# Mutating a minibinder against a cupin domain protein

The target was a cupin domain-containing protein from Alphaproteobacteria, possibly a single domain of it: MARTMRRGEARVLDLPGRIATEVASAATGASSSTVRLVEIAPGTTSRGPHLHDGFEEVIHVLEGTGVLRTDGGDHPLAPGDTALVPSGERHQTVNTGDVTLALFCVFPVADIRPGTREFESWDSA

The starting design was a 64-residue minibinder: FVVTPEADLLLMKLYAKGAIVDGGVDLDDPEAKELMAKDSPEVQAIVREYAKAAIARGRARKAQ

Backbone model:
Amino acid sequence: MARTMRRGEARVLDLPGRIATEVASAATGASSSTVRLVEIAPGTTSRGPHLHDGFEEVIHVLEGTGVLRTDGGDHPLAPGDTALVPSGERHQTVNTGDVTLALFCVFPVADIRPGTREFESWDSA
Amino acid sequence: FVVTPEADLLLMKLYAKGAIVDGGVDLDDPEAKELMAKDSPEVQAIVREYAKAAIARGRARKAQ
């Protein structure tokens, strides 16, 4: 049965320099997808790179400018751009502008926690 | 205060365990306590201060 969710009802992860709002996932009744609205403030971020083992991530830029940093190099991000991050590729989204970098992030699994690895830095294993 | 990369990583691990209340980390959760203990006292202090502020922000959002 189709469902709608008001943005204010979604689970929020309040993180240093960014807010992640989980608008779809197993917690909202999804069986095969997660959607997060990620809003990254300008300036220094403390989050290191991460990867998703077993699934890809699609990142659509709603607002702002930045860089998708990967082991293979940096990819510019501008409003309207869409990036695909393959399974296993370490990446980091960096706000290089002076306004919020707003991203619409889609994952083809209902729970991203089991496959997500966080790294302290690009040098860590 | 400044959130270091080490403290950010601990926050991410805590969120991955589902230790969340009002948008911030629930430090009363037994698994959260166990994870916290693996890091230095300095990292723990940073995470505690951040979690307190994040929960306060979450409560303020819901009051609107």

All the structures here were computed, so every outcome drawn from them is a prediction about binding and not a measurement.

The site centred on a target strand carrying Leu13, Asp14 and Leu15, followed by Pro16 in a loop. This stretch offered mostly nonpolar side chains, with an acid among them. Beside it lay a more charged region, which included the target's Arg18, Arg47, Glu118 and Glu120.

In the starting model, the binder's first helix spanned both areas, with Leu11 and Tyr15 on the nonpolar stretch and Asp8 paired with target Arg18. Its third helix brought Tyr50, Ala54, Arg57 and Arg61 around target Asp14, which also shared a backbone hydrogen bond with binder Gly23. Each step below was made from, and compared with, the best design up to that point, called the reference.

Step 1. Y50D+R61Y changed two residues on the third helix. Tyr50 had rested against target Asp14, Leu15 and Pro16, hydrogen bonding to Asp14 and the Leu15 backbone, while Arg61 had formed a salt bridge with Asp14. The variant was a far poorer predicted binder and was dropped. It had no reliable bound model, but adding an acid near Asp14 while removing a positive partner plausibly turned attraction into repulsion. The share of each mutation could not be separated.

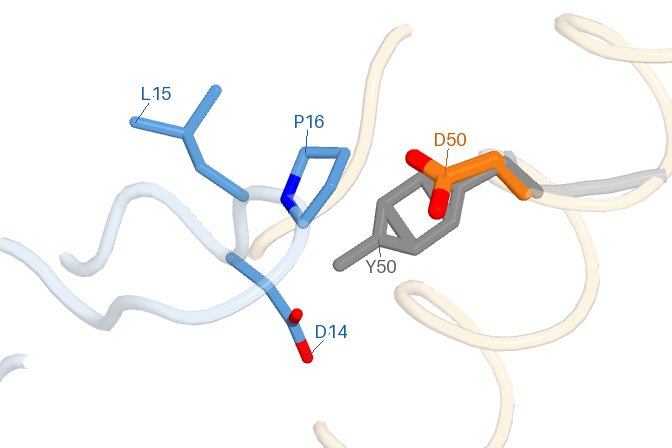
Y50D laid onto the reference pose, with the old side chain in gray, the new one in orange, and target Asp14, Leu15 and Pro16 in blue. In every panel, a dashed line is a polar contact in that particular model; the text follows the consensus of the predictions, so the two can differ.

Step 2. A16D replaced a first-helix alanine that had only grazed target Arg113. Predicted affinity was essentially unchanged, and the starting design remained the reference. Asp16 lay against Arg113 without forming a salt bridge, and this closer approach was apparently not enough to matter.

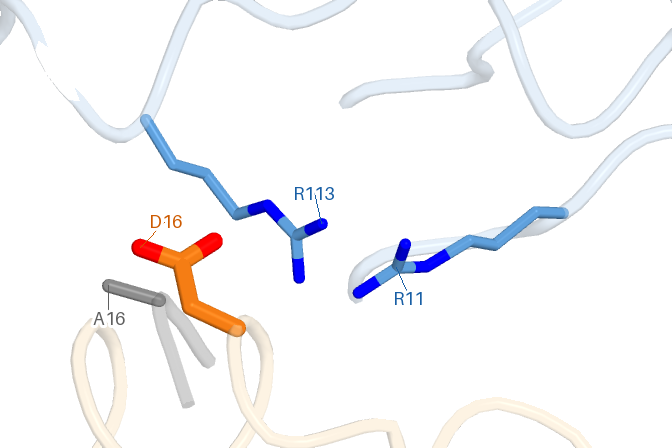
A16D beside target Arg11 and Arg113.

Step 3. Y50I put a branched, nonpolar side chain in place of the tyrosine that had covered target Asp14, Leu15 and Pro16. The mutation was predicted to weaken binding and was not kept. Its new contacts were uncertain. Isoleucine has neither a broad ring nor a hydroxyl for hydrogen bonding, which suggested that this position needed more than hydrophobic character.

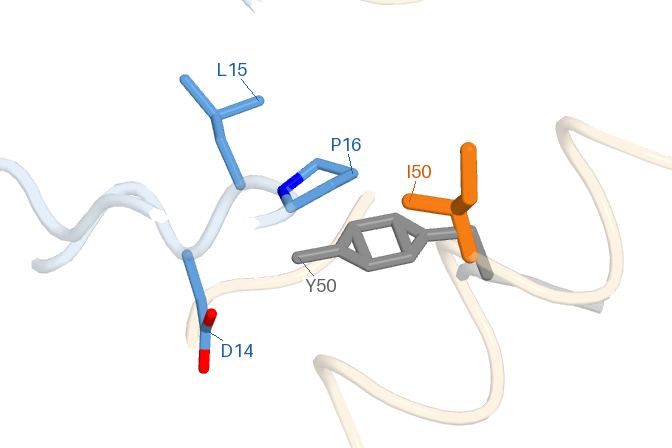
Y50I with target Asp14, Leu15 and Pro16.

Step 4. D8T+I20A altered two separate parts of the interface. Asp8 had made a salt bridge with target Arg18 and hydrogen bonds to Ser46 and the Arg47 backbone, and the loop residue Ile20 had leaned on target Arg11 and Leu13. The pair ranked worse and was discarded. The binder could not be placed with confidence, and the cost may have come from the lost charge, the smaller nonpolar side chain, or both.

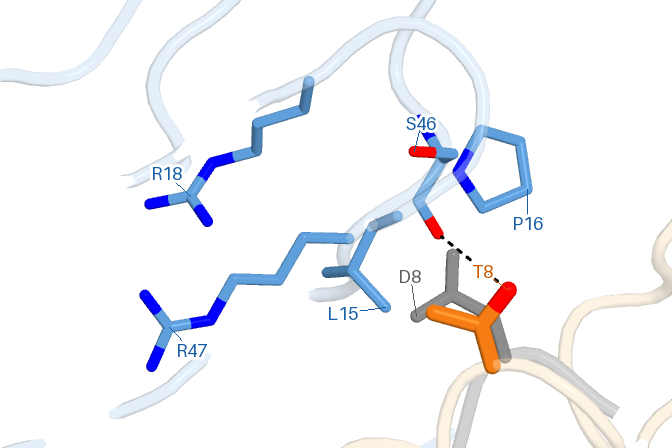
D8T among target Leu15, Pro16, Arg18, Ser46 and Arg47.

Step 5. Y15R exchanged a first-helix tyrosine that had lain across target Leu13 and Leu15 and hydrogen bonded to the Asp14 backbone. The result was a large predicted loss, leaving the reference as it was. No dependable complex emerged. A flexible, charged arginine was probably a poor substitute for an aromatic ring on a surface made of leucines.

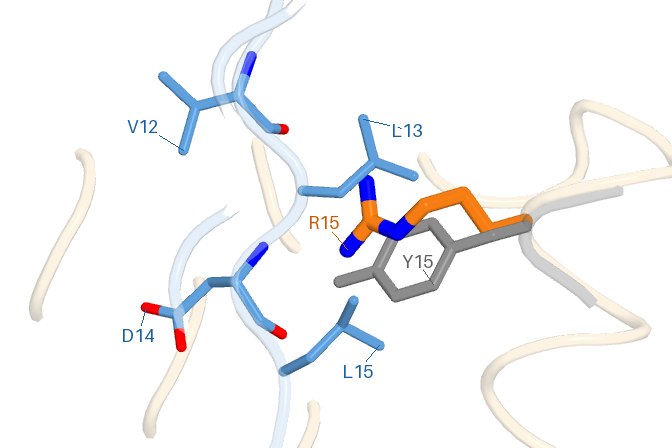
Y15R laid onto the reference pose, next to target Val12, Leu13, Asp14 and Leu15.

Step 6. G18A+R61E added a methyl group to a loop glycine at the fringe of target Arg113 and reversed the charge of an arginine paired with target Asp14. Predicted affinity was lower, and neither mutation was retained. The bound arrangement was unresolved. Repulsion between Glu61 and Asp14 was a reasonable explanation, though the loop may also have depended on glycine's flexibility.

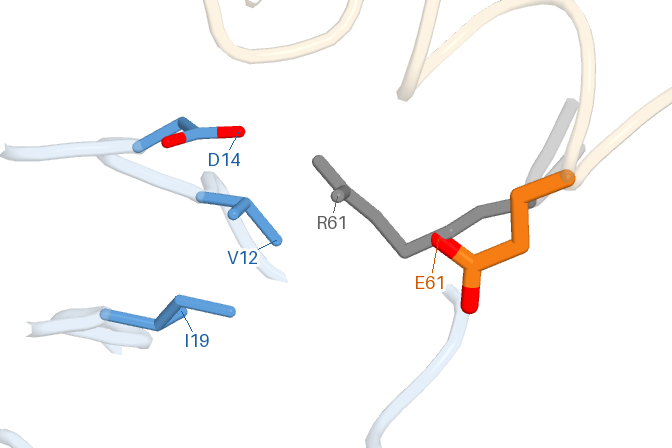
R61E near target Val12, Asp14 and Ile19.

Step 7. M12E+A16D placed two acids on the first helix, where Met12 had touched target Leu15 and Glu118 and Ala16 had brushed Arg113. This design was a better predicted binder and became the reference. Glu12 stayed against Leu15 and formed salt bridges with target Arg18 and Arg47. Binder Asp16 and Lys13 met target Glu118, while Asp8 let go of Ser46. The new charge pairs seemed to outweigh having both acids close to Glu118. Since A16D alone had been neutral, M12E was the likelier source of the gain, although the two may have cooperated.

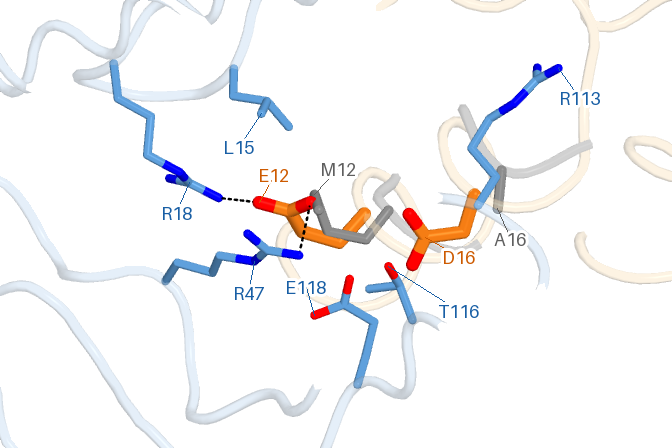
M12E+A16D with target Leu15, Arg18, Arg47, Arg113, Thr116 and Glu118.

Step 8. Y15L+R57Q replaced the tyrosine on target Leu13, Asp14 and Leu15, together with a third-helix arginine that had bridged to Asp14. The variant ranked far worse than the new reference and was set aside. There was no trustworthy pose to inspect. Leucine could not supply the tyrosine's side-chain hydrogen bond, nor glutamine the salt bridge, so the binder had probably loosened its hold on the strand from two directions.

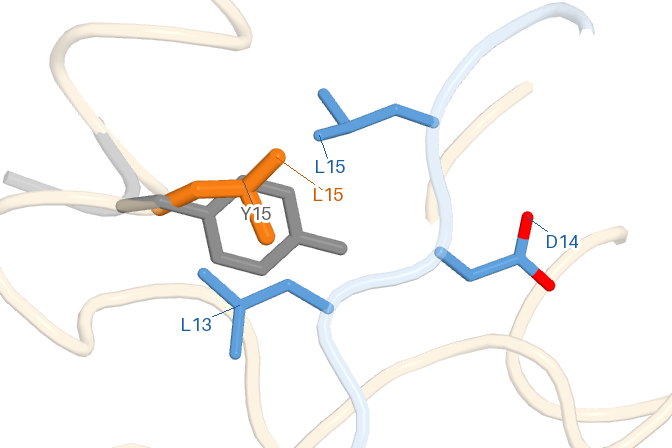
Y15L laid onto the reference pose, facing target Leu13, Asp14 and Leu15.

Step 9. D8Y+A54K enlarged two side chains. Asp8 had by now been touching target Pro16 as well as pairing with Arg18, and Ala54 had sat against target Asp14. The combination was predicted to weaken binding, so the reference stood. In a shifted pose, Tyr8 spread over target Leu15, Pro16, Arg18, Arg47 and Glu118 and hydrogen bonded to Arg47, and binder Pro5 reached the target's Glu118 to Glu120 segment. However, Lys54 hardly met Asp14, and neither position 8 nor Glu12 retained a salt bridge to Arg18. The broader contact may have failed to repay that lost charge pairing.

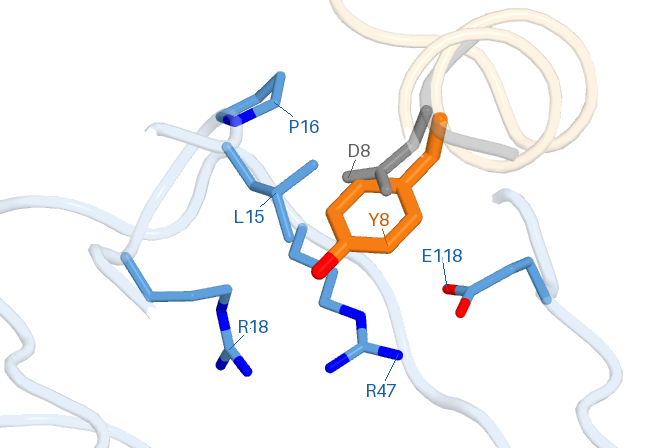
D8Y with the old binder laid onto the new pose, among target Leu15, Pro16, Arg18, Arg47 and Glu118.

Step 10. L11F introduced an aromatic ring where a first-helix leucine had rested on target Pro16. Predicted affinity was much lower, and Leu11 stayed. The model offered no clear placement for the binder. Aromatic rings often stack well on proline, so the likely problem was space, with phenylalanine too bulky or rigid for this spot.

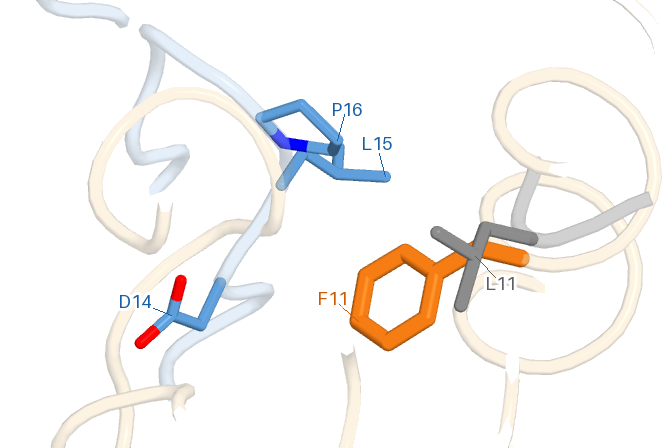
L11F laid onto the reference pose, by target Asp14, Leu15 and Pro16.

Step 11. V3Y+D8E changed a valine in the binder's opening loop and lengthened the acid at position 8. Both old residues had touched target Pro16, and Asp8 had paired with Arg18. The outcome was a predicted gain, and both mutations entered the reference. The binder shifted, with Glu8 bridging to target Arg18 and Arg47 despite lying near Glu118. Tyr3 settled on target Arg47 and Gly48 and hydrogen bonded to Glu118. Elsewhere, binder Phe1 met Pro16, Pro5 met Glu118 and Phe119, and Glu6 moved away from the like charge of target Glu120, with which Leu9 also lost contact. Glutamate's reach and the tyrosine's contacts could each have helped, but neither was tested alone.

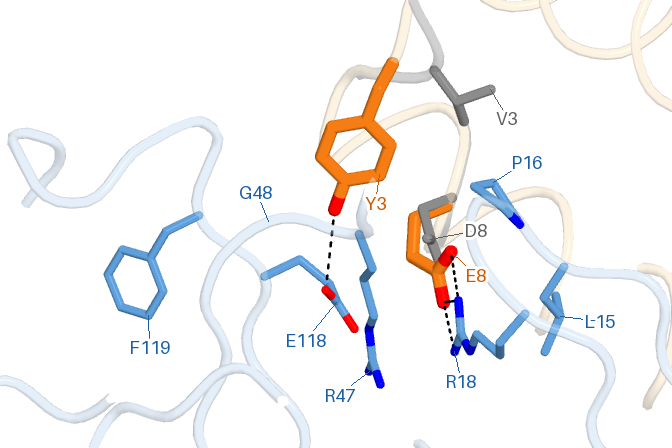
V3Y+D8E with the old binder laid onto the new pose, showing target Pro16, Arg18, Arg47, Gly48, Glu118 and Phe119.

Step 12. F1S swapped the binder's first residue, a phenylalanine lying on target Pro16, for a small polar one. It ranked better and was carried forward as the reference. Ser1 made no lasting contact with the target, and binder Tyr3 also came off Pro16. The contacts did not explain this gain.

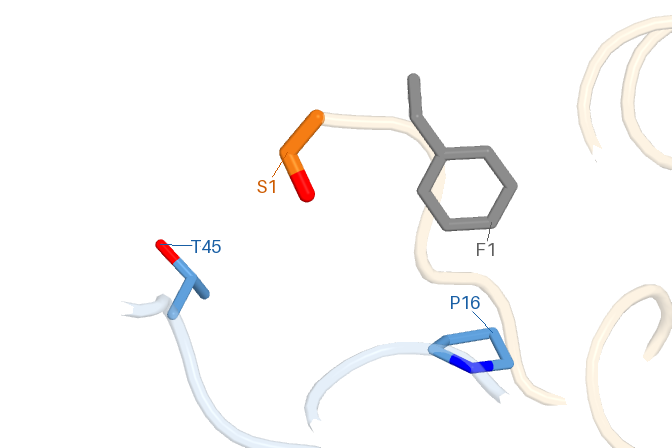
F1S near target Pro16 and Thr45.

Step 13. Y3T+K13Q replaced the tyrosine that had engaged target Arg47, Gly48 and Glu118, along with a first-helix lysine that had no consistent partner in the reference. This was a poorer predicted binder and went no further. Thr3 found no stable contact, Gln13 only skimmed target Arg113, and binder Asp16 gained a backbone hydrogen bond with target Arg11. Threonine's shorter reach was the most evident candidate for the loss, though K13Q could have contributed.

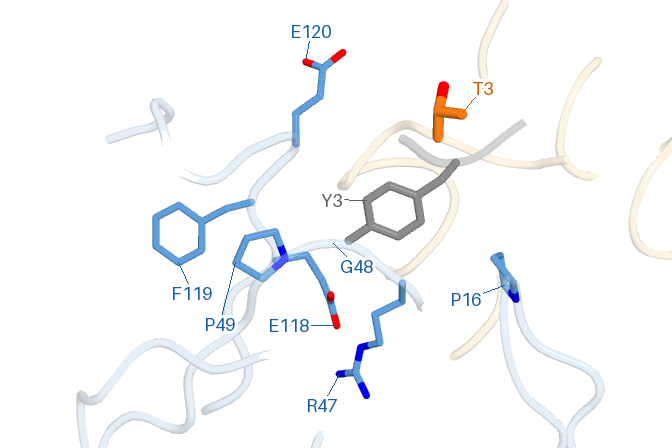
Y3T with target Pro16, Arg47, Gly48, Pro49, Glu118, Phe119 and Glu120.

Step 14. P5S changed a proline early in the first helix that had nestled against target Glu118, Phe119 and Glu120. It was predicted to weaken binding greatly and was rejected. Ser5 touched only Glu118, hydrogen bonding to its backbone, and binder Tyr3 lost its hold on Arg47, Gly48 and Glu118. Proline's rigid ring may therefore have served both as a contact surface and as a brace for the neighbouring loop.

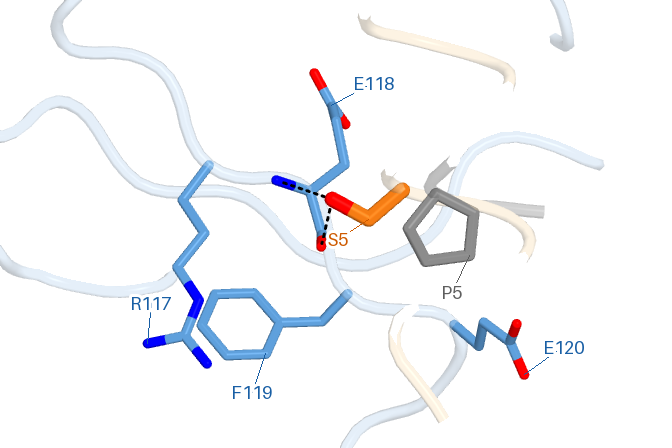
P5S alongside target Arg117, Glu118, Phe119 and Glu120.

Step 15. P5S+Y50H combined the same proline mutation with a histidine in place of the tyrosine on target Asp14, Leu15 and Pro16. Predicted affinity was lower than the reference's, though the drop was smaller than with P5S alone, and the pair was not adopted. His50 still hydrogen bonded to Asp14 but lacked the bond to the Leu15 backbone. Ser5 this time touched target Glu118 and Phe119 and hydrogen bonded to Glu120, and binder Glu8 gained packing against Arg47, which may have softened the loss. Tyr3 again lost its contacts, consistent with proline supporting that loop.

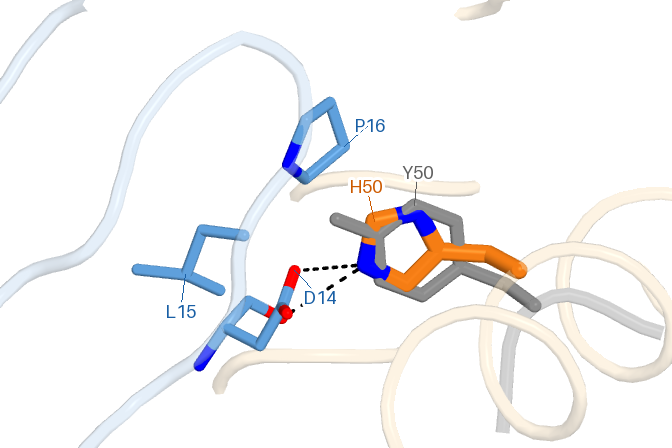
Y50H, from P5S+Y50H, against target Asp14, Leu15 and Pro16.

Step 16. E31A+Y50H again replaced the tyrosine over target Asp14, Leu15 and Pro16, now together with a second-helix glutamate that had no regular target contact. The design ranked worse, and the reference held. His50 touched Leu15 and Pro16 but hydrogen bonded only to the Asp14 backbone. The pose moved, taking binder Tyr3 from its partners over to Pro16 and returning Glu6 to the vicinity of target Glu120. The shorter histidine probably could not reproduce tyrosine's hydrogen bonding, although an indirect effect of E31A remained possible.

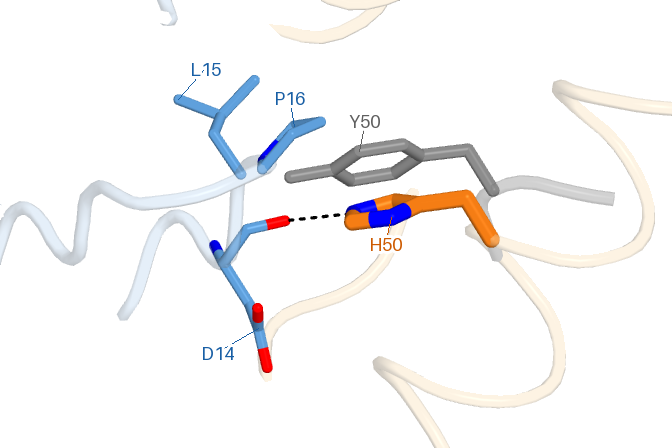
Y50H, from E31A+Y50H, with target Asp14, Leu15 and Pro16.

Step 17. I46F enlarged a third-helix isoleucine that had made no persistent contact with the target. Predicted binding was about the same, and the mutation was not taken up. Phe46 reached target Pro16, while binder Tyr3 traded Gly48 and its hydrogen bond to Glu118 for contact with target Pro16 and Ser46. These gains and losses may have roughly cancelled.

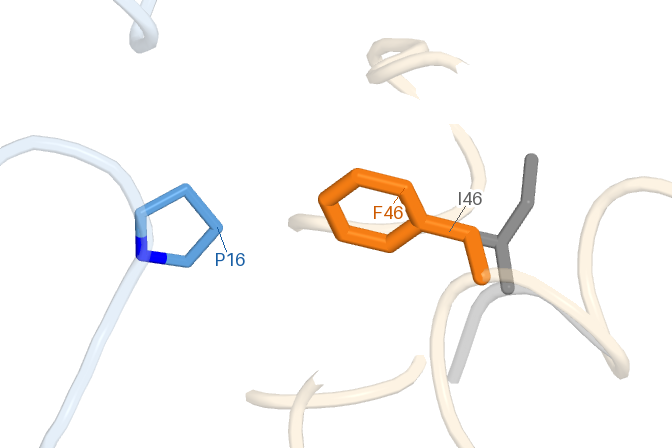
I46F beside target Pro16.

Step 18. P5E+L11V put an acid in place of the proline on target Glu118, Phe119 and Glu120, and shortened the leucine on target Pro16. It brought a large predicted loss and was dropped. Without a credible bound structure, the cause could only be inferred. Glu5 would have faced target acids while giving up proline's rigidity, and valine, which is less suited to helices than leucine, may have fallen short of Pro16.

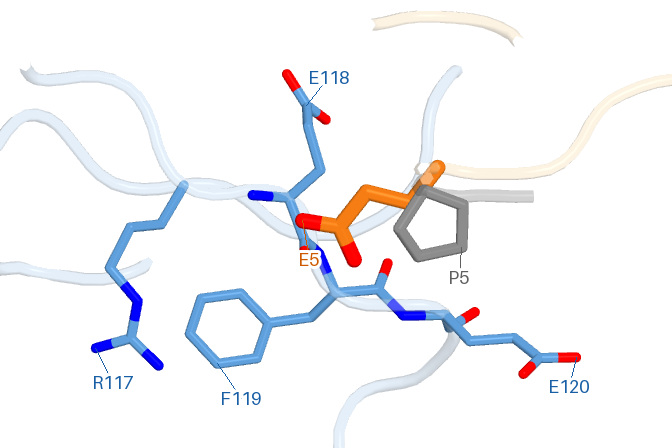
P5E laid onto the reference pose, near target Arg117, Glu118, Phe119 and Glu120.

The best design overall came from step 12 and carried F1S+V3Y+D8E+M12E+A16D: SVYTPEAELLLEKLYDKGAIVDGGVDLDDPEAKELMAKDSPEVQAIVREYAKAAIARGRARKAQ

It was a far better predicted binder than the starting design, and its interface was modelled with confidence. Some partners had changed since the acids were introduced. In this model, binder Glu12 formed salt bridges with target Arg18, Arg36 and Arg113, and Asp16 paired with Arg113 while lying near the like charge of target Asp111.

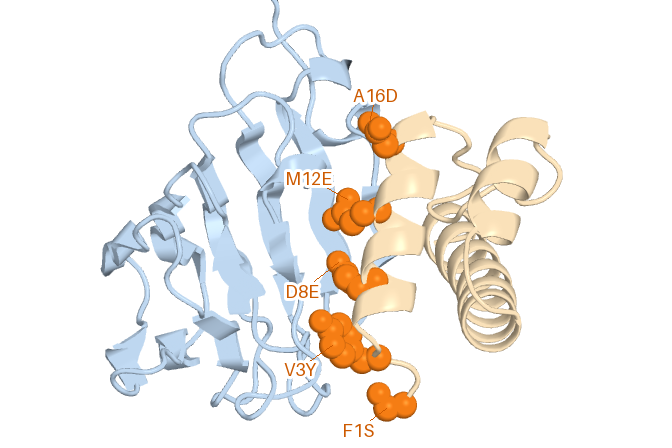
The whole final complex, with the target in pale blue, the binder in pale orange and the side chains that differ from the start as orange spheres.

Taken together, the predictions favored a binder that preserved its fit along the target's Leu13 to Pro16 stretch. That meant tyrosines at binder positions 15 and 50, each combining a broad ring with hydrogen bonding, and a leucine at position 11 against Pro16. They also favored keeping Arg57, Arg61 and a small Ala54 around target Asp14, and a nonpolar Ile20 in the loop, though these were only ever changed alongside other residues.

On the charged side of the site, the predictions favored glutamates at binder positions 8 and 12, within reach of the target's arginines, and tolerated an aspartate at 16. They preferred a proline at position 5 against target Glu118 to Glu120, a tyrosine at 3 reaching Arg47 and Glu118, and serine over phenylalanine at position 1. The changes to avoid, on this computed evidence, were acids facing target Asp14, a charge in place of Tyr15, a bulky ring at position 11, smaller substitutes for Tyr50, and the loss of either Pro5 or the acid at position 8.